# Redesigning a minibinder for thiamine phosphate synthase

The target is thiamine phosphate synthase from Prevotellaceae: MKIIVITPPTFLSEEADIIQRLLDWGVASVHIRKPQSSVEATDALLSSISTAYHSQLVLHDHFNLTARYTLQGIHLNRRNPVMPSFFHGTLSCSCHSLQEIKERKPHCDYLFLSPVFDSISKKGYRSAFRQETLAQAAADAVIDSKVFALGGIKKEKLPTLRTLHFGGAVFLGDVWQRIHADDFKSYILDCVNTRATPSE

The starting binder has 83 residues: GLSAMKQYYFSVLLTLAAAAKDPKYKQRFLDFIAEHEGSDLSDEEFKEKLHAFMREIFSDPDFEFKPDDDDFDEEELAALVAN

Modelled complex:
């Protein structure tokens, strides 16, 4: 099972260093998500990351920067739903229902399904998937190696995701709130080194 | 500097401020950030203040927001507003 990390929506002073450390420790890729950033600020972040890591970076915003940097790919989302005509790298997208997974799976290299665990209980917001619904989707191969879980992801959830046959787990807050913790490196290594698939 | 936990949660609050439909709630998120960005609170004390604030906002039936894709860690946000 692959481990993916999405960046915080704002820029952190240590961000480039942390991204490089995560990739060194075996995180498969980092998704650069900066939904209200200038292209200049996102360009500055990419330029501060050594080119050796660029093939493991995916943009959620400012897809025109893929003409300037040799990145892994782009991630389609509601803000940026259209692939640039010149782009030829890895394509991923966000899905919020199992029906969207079925529809988009033939057109993407991988897909995020969210929210998999706990959601905000408030009118007009998406609910997390029921355990029975996820189990059936796994049995029907709707969830497979192309489908990555997002929403409420932390180390303790990884065994459940493996049982459900997810191809990856996508971290956000659980990683970024730990970057100064004494156990940060060991926590990431535990996530990366958990044995869910034969390829680990 | 500012602890990693405070920095991360300020990024969450900024995202909520941007997503809030009514300007009065946008301002409440910004005011909370301004009040605490220079504070001496421990991470535990900060989380207590944050939890109380989030419960107050999310319990208000007039508060509405429109999240974008992947804007929040939903389990983490739900924990901040739970009892």
């Amino acid at each position: 099972m692959k481990i993916i990390v999405i960046t915080p929506p704002t820029f952190l002073s240590e961000e480039a260093d942390i991204i490089q450390r995560l990739l060194d420790w075996g995180v498969a890729s980092v998704h650069i998500r900066k939904p209200q950033s200038s292209v200049e600020a996102t360009d500055a972040l990419l330029s501060s990351i050594s080119t050796a890591y660029h093939s493991q970076l995916v943009l959620h915003d400012h897809f025109n920067l893929t003409a300037r940097y040799t990145l892994q790919g782009i991630h389609l989302n509601r803000r940026n739903p259209v692939m640039p005509s010149f782009f030829h790298g890895t394509l991923s997208c966000s899905c919020h229902s199992l029906q969207e997974i079925k529809e988009r799976k033939p057109h993407c290299d991988y897909l995020f399904l969210s929210p998999v665990f706990d959601s905000i209980s408030k009118k007009g917001y998406r609910s997390a998937f029921r355990q029975e619904t996820l189990a059936q989707a796994a049995a029907d191969a709707v969830i497979d190696s192309k489908v990555f879980a997002l929403g409420g992801i932390k180390k303790e959830k990884l065994p459940t995701l493996r049982t459900l046959h997810f191809g990856g787990a996508v971290f956000l807050g659980d990683v970024w709130q730990r970057i100064h913790a004494d156990d940060f490196k060991s926590y990431i290594l535990d996530c990366v080194n958990t044995r869910a698939t034969p390829s680990e | 500097g500012l602890s990693a936990m405070k920095q991360y949660y300020f990024s969450v609050l900024l995202t909520l401020a941007a997503a809030a439909k009514d300007p009065k709630y946008k301002q409440r998120f910004l005011d909370f950030i301004a009040e605490h960005e220079g504070s001496d609170l421990s991470d535990e004390e900060f989380k207590e203040k944050l939890h109380a604030f989030m419960r107050e906002i999310f319990s208000d039936p007039d508060f509405e927001f429109k999240p974008d894709d992947d804007d929040f860690d939903e389990e983490e946000l739900a924990a901040l507003v739970a009892n």

All structures and binding outcomes here come from computer models of the complex, not from measurement.

The binder's first helix lies against target Pro9, Leu12, Trp176 and Gln177. Its third helix and the following loop meet target Ile120, Lys122 and Tyr125, while an acidic stretch running into its fourth helix faces target Arg33, Arg79 and Ser94. Each mutant is compared with its parent, the best design so far.

## Ser15 and Gly82

Problem: What do serine in place of Thr15 and glycine in place of Ala82 do?

Solution: Predicted binding is much stronger, and this mutant becomes the parent. In helix 1, Thr15 only grazes target Pro9, whereas serine rests against it and hydrogen-bonds to target Gln36. Loop position 82 makes no lasting contact either way. The binder also shifts, so neither replacement can take sole credit.

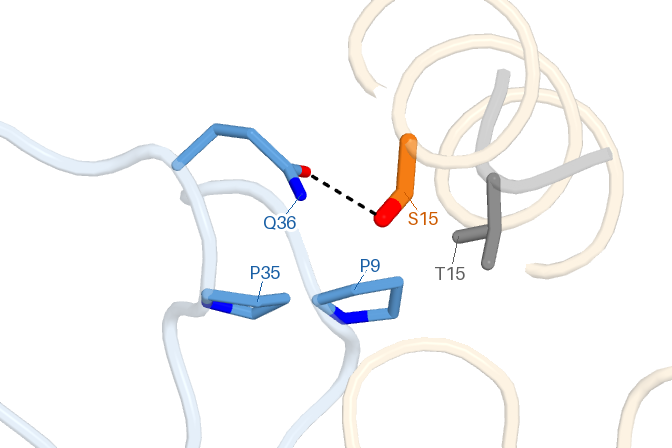
Serine (new, orange) in place of Thr15 (old, gray), with target Pro9, Pro35 and Gln36 (blue). In every panel, a dashed line is a polar contact in that particular model; the description keeps to bonds found in a majority of the models.

## Arg8 and Asn73

Problem: How about arginine in place of Tyr8 and asparagine in place of Asp73?

Solution: The pair is predicted to destabilize the complex greatly, and no reliable binding arrangement emerges. Tyr8 nestles among target Pro8, Leu172, Gly173, Trp176 and Gln177, a largely nonpolar patch that probably suits a ring better than a charge. Asp73, in helix 4, only brushes target Arg33.

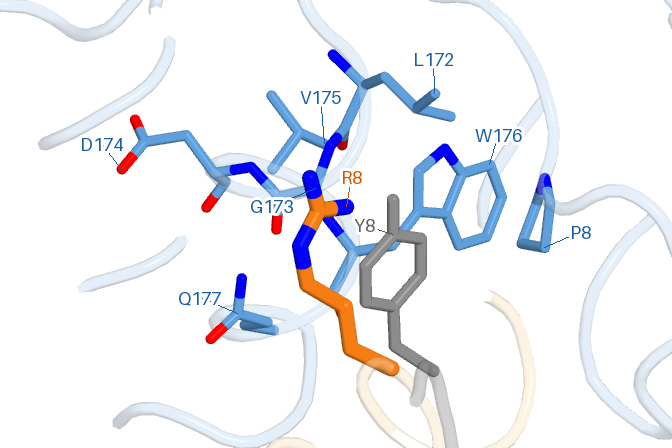
Arginine in place of Tyr8, overlaid on the parent's pose, with target Leu172 and Trp176.

## Leu8 and Phe83

Problem: What follows from leucine in place of Tyr8 and phenylalanine in place of Asn83?

Solution: Predicted binding is far weaker. The binder shifts, and leucine meets target Leu12 instead of tyrosine's partners, suggesting that hydrophobicity alone is insufficient. At the binder's tail, phenylalanine loses Asn83's hydrogen bond to the backbone of target Ser119.

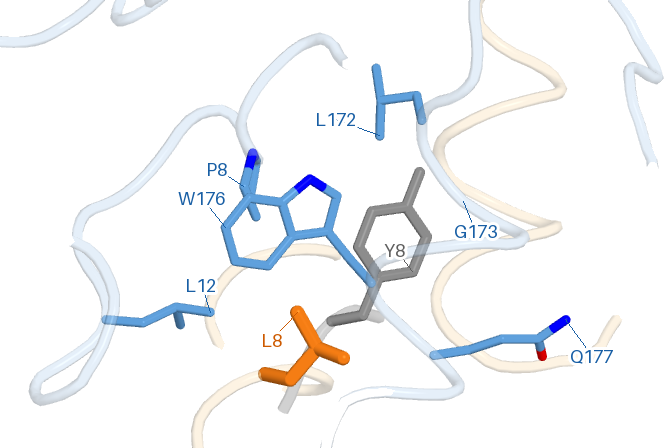
Leucine in place of Tyr8, with target Leu12 and Trp176.

## Asn11 and Tyr58

Problem: How do asparagine in place of Ser11 and tyrosine in place of Phe58 fare?

Solution: They are predicted to destabilize the complex severely, leaving the binder's placement uncertain. In the parent, Ser11 hydrogen-bonds to target Thr10, and Phe58 in helix 3 leans on target Ile120, Lys122 and Tyr125. Either larger side chain might disrupt a close fit.

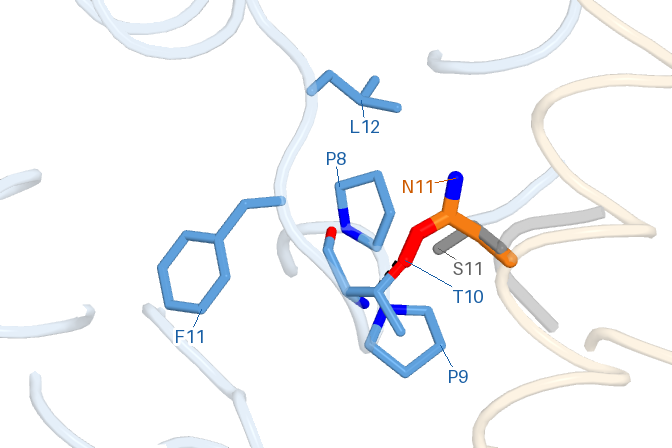
Asparagine in place of Ser11, with target Pro9 and Thr10.

## Lys7 and Leu65

Problem: What about lysine in place of Gln7 and leucine in place of Phe65?

Solution: Predicted binding is weaker. Gln7 rests on target Leu12, while lysine merely skims target Leu12, Glu14 and His180. Loop position 65 grazes target Tyr125 either way, so the contacts offer little explanation.

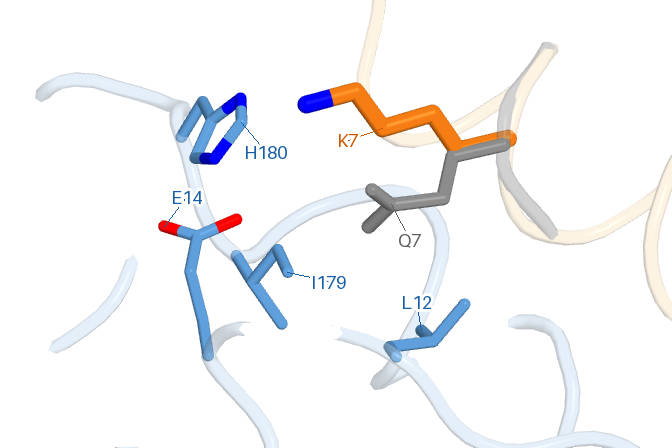
Lysine in place of Gln7, with target Leu12, Glu14 and His180.

## His5 and Val15

Problem: What happens with histidine in place of Met5 and valine in place of Ser15?

Solution: The complex is predicted to be much less stable. Histidine loosens Met5's contact with target Gln177, and valine still touches target Pro9 but lacks a hydroxyl for target Gln36. The binder shifts and its Ala4 and Tyr8 lose contacts, which suggests a poorly seated first helix.

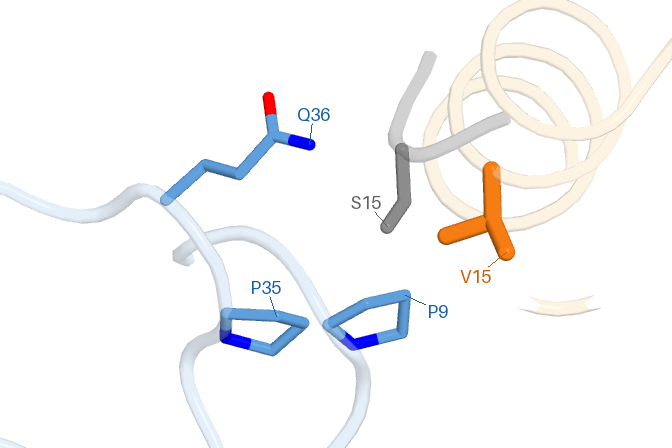
Valine in place of Ser15, with target Pro9 and Gln36.

## Leu4 and Trp7

Problem: What comes of leucine in place of Ala4 and tryptophan in place of Gln7?

Solution: Predicted binding is much weaker, with no dependable pose. Little Ala4 fits against target Gln177, Ile179 and His180, and Gln7 against target Leu12. Added bulk may hold the helix off this surface.

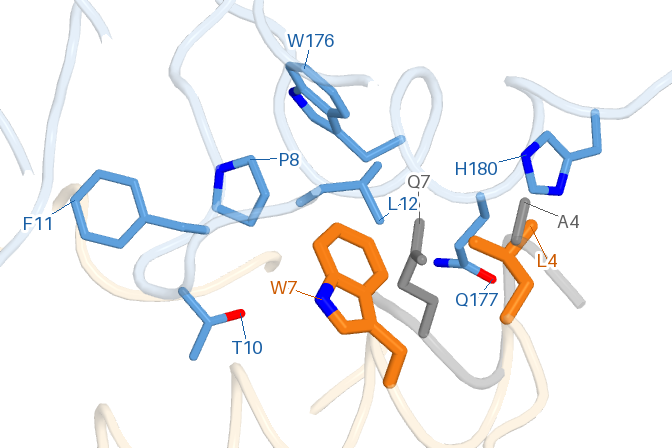
Leucine in place of Ala4 and tryptophan in place of Gln7, with target Leu12 and His180.

## Thr15 and Lys73

Problem: How do threonine in place of Ser15 and lysine in place of Asp73 compare?

Solution: Predicted binding is about the same, so the parent stays. Threonine touches target Pro9 without bonding to target Gln36, while lysine reaches target Tyr125. Either serine's hydrogen bond matters little or lysine compensates.

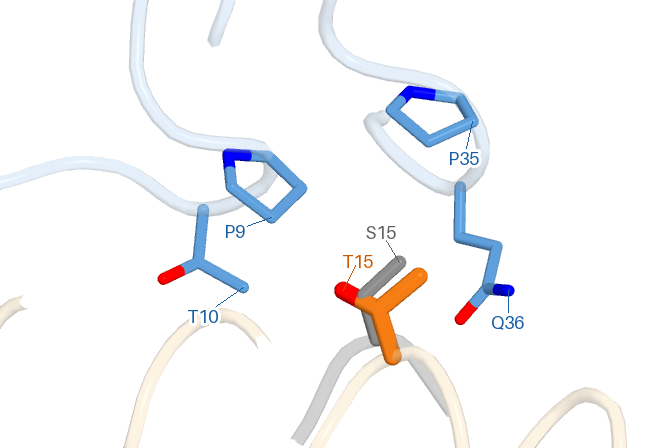
Threonine in place of Ser15, with target Pro9 and Gln36.

## Ala7 and Ser72

Problem: What do alanine in place of Gln7 and serine in place of Phe72 do?

Solution: Predicted stability hardly changes, and neither is kept. Alanine largely lets go of target Leu12, while serine, in helix 4, touches target Arg33 more than phenylalanine does. Binder Asp70 gains salt bridges as binder Glu76 loses its own, perhaps an even trade.

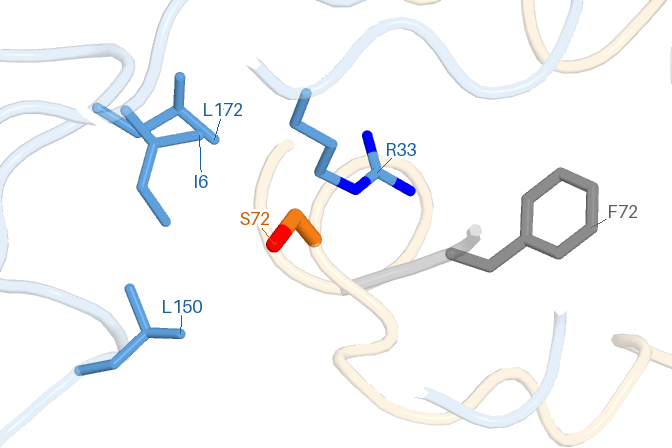
Serine in place of Phe72, parent overlaid on the new pose, with target Arg33.

## Asn70 and Gly71

Problem: How about asparagine in place of Asp70 and glycine in place of Asp71?

Solution: Predicted binding is essentially unchanged, and the parent remains. Position 70 trades target Asn77 and Arg78 for target Arg79. Glycine gives up Asp71's salt bridge to that same Arg79, so this bridge appears dispensable.

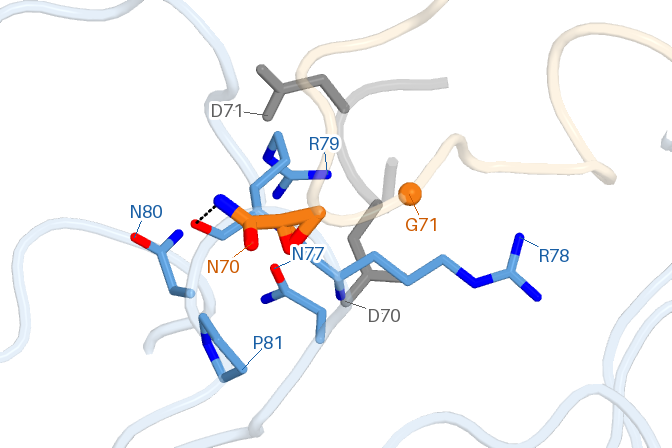
Asparagine in place of Asp70 and glycine in place of Asp71, parent overlaid, with target Arg78 and Arg79.

## Val8 and Leu58

Problem: What follows from valine in place of Tyr8 and leucine in place of Phe58?

Solution: Together they are predicted to destabilize the complex sharply, and no trustworthy pose results. Smaller aliphatic side chains probably cannot cover the surfaces these rings occupy around target Trp176 and Ile120, though their effects cannot be separated.

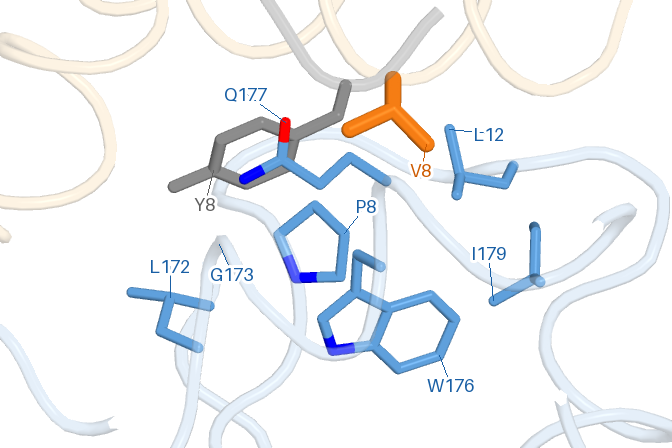
Valine in place of Tyr8, with target Leu172 and Trp176.

## Tyr7 and Asn71

Problem: How do tyrosine in place of Gln7 and asparagine in place of Asp71 fare?

Solution: Predicted binding is far weaker. Tyrosine still meets target Leu12, and asparagine loses the bridge to target Arg79, but so does the tolerated Gly71. Contacts lost by binder Val12, Glu74 and Asn83 may contribute, but the cause is unclear.

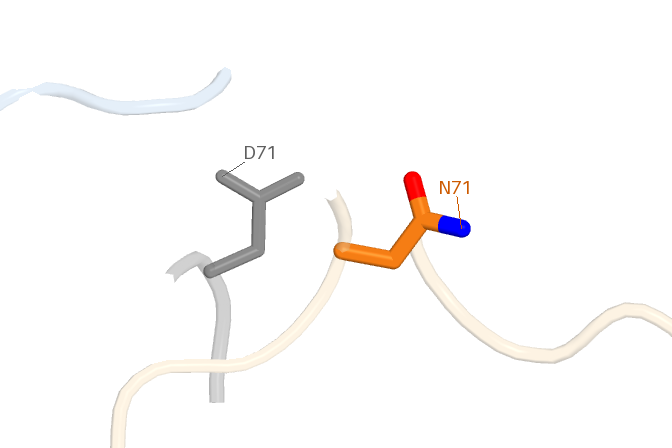
Asparagine in place of Asp71, parent overlaid, with no target residue near enough to draw.

## Ser5 and Ser18

Problem: What happens with serine in place of both Met5 and Ala18?

Solution: The mutant is predicted to bind more weakly. The binder shifts, and these helix 1 positions nearly lose touch with target Gln177 and Gln36, respectively. Short, polar serine may offer a poorer packing surface.

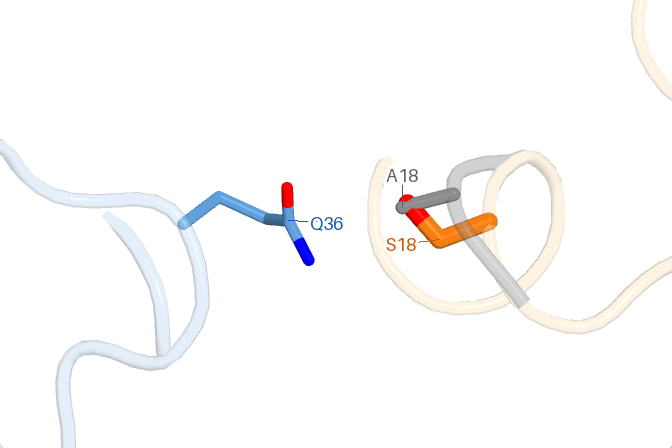
Serine in place of Ala18, parent overlaid, with target Gln36.

## His9 and Val72

Problem: What about histidine in place of Tyr9 and valine in place of Phe72?

Solution: The pair is predicted to stabilize the complex, and this mutant becomes the parent. Histidine stays against target Gln177, without tyrosine's hydrogen bond. Valine settles against target Arg33, and neighboring binder Asp71 gains a hydrogen bond to target Ser94. Compact valine may seat helix 4 better, though histidine could also contribute.

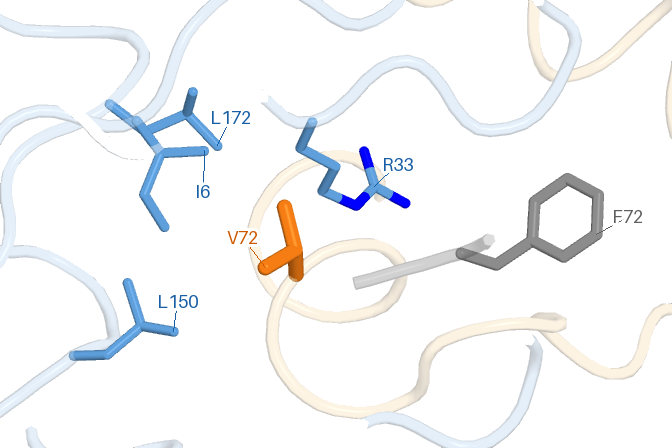
Valine in place of Phe72, previous parent overlaid, with target Arg33 and Leu150.

## Leu5 and Glu11

Problem: What comes of leucine in place of Met5 and glutamate in place of Ser11?

Solution: Predicted binding is weaker. Position 5 moves from target Gln177 to target His180, and the longer glutamate hydrogen-bonds to target Ser13 instead of Thr10. The binder shifts, drawing its Tyr8 off target Pro8, and the new contacts apparently fail to compensate.

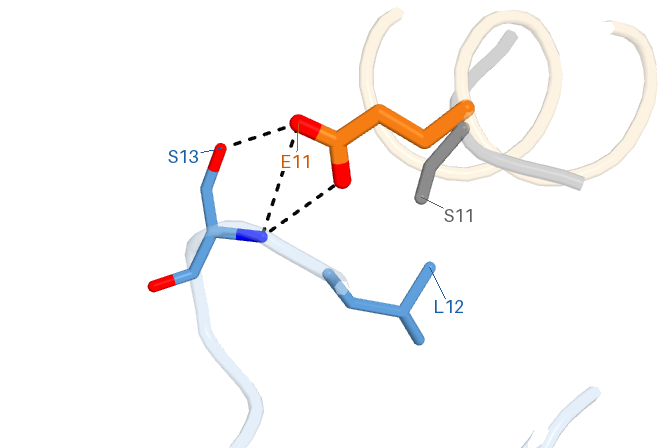
Glutamate in place of Ser11, parent overlaid, with target Leu12 and Ser13.

## Met4 and Gln71

Problem: What do methionine in place of Ala4 and glutamine in place of Asp71 do?

Solution: They are predicted to destabilize the complex greatly, and the binder cannot be placed with confidence. Methionine may crowd alanine's niche by target Ile179, while glutamine may disturb aspartate's fit against target Ser94 and His96.

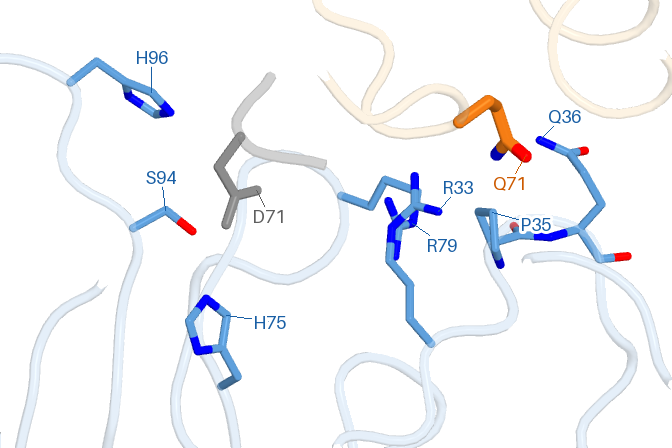
Glutamine in place of Asp71, overlaid on the parent's pose, with target Ser94 and His96.

## What this target wants

The best design carries Ser15, Gly82, His9 and Val72, and its predicted binding is much stronger than the starting binder's: GLSAMKQYHFSVLLSLAAAAKDPKYKQRFLDFIAEHEGSDLSDEEFKEKLHAFMREIFSDPDFEFKPDDDDVDEEELAALVGN

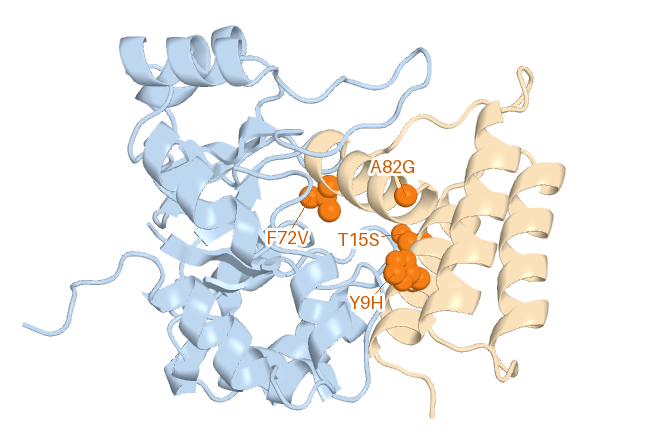
The final complex, with the target pale blue, the binder pale orange and replaced side chains as orange spheres.

The predictions favor aromatic anchors on the binder: Tyr8 beside target Trp176, and Phe58 against target Ile120, Lys122 and Tyr125. Along helix 1 they favor small Ala4, Met5 and His9 against target Gln177, Ser11 bonding to target Thr10, and serine or possibly threonine at position 15.

In helix 4, the favored design puts compact Val72 among acidic side chains. Binder Asp73 and Glu76 pair with target Arg33, binder Glu74 with target Arg126, and binder Asp71 with target Ser94, although not every charge seems essential.

The predictions argue against replacing the anchors, enlarging positions 4, 7 or 11, or giving up Met5. Because every replacement comes paired with another, these preferences for single positions remain inferences.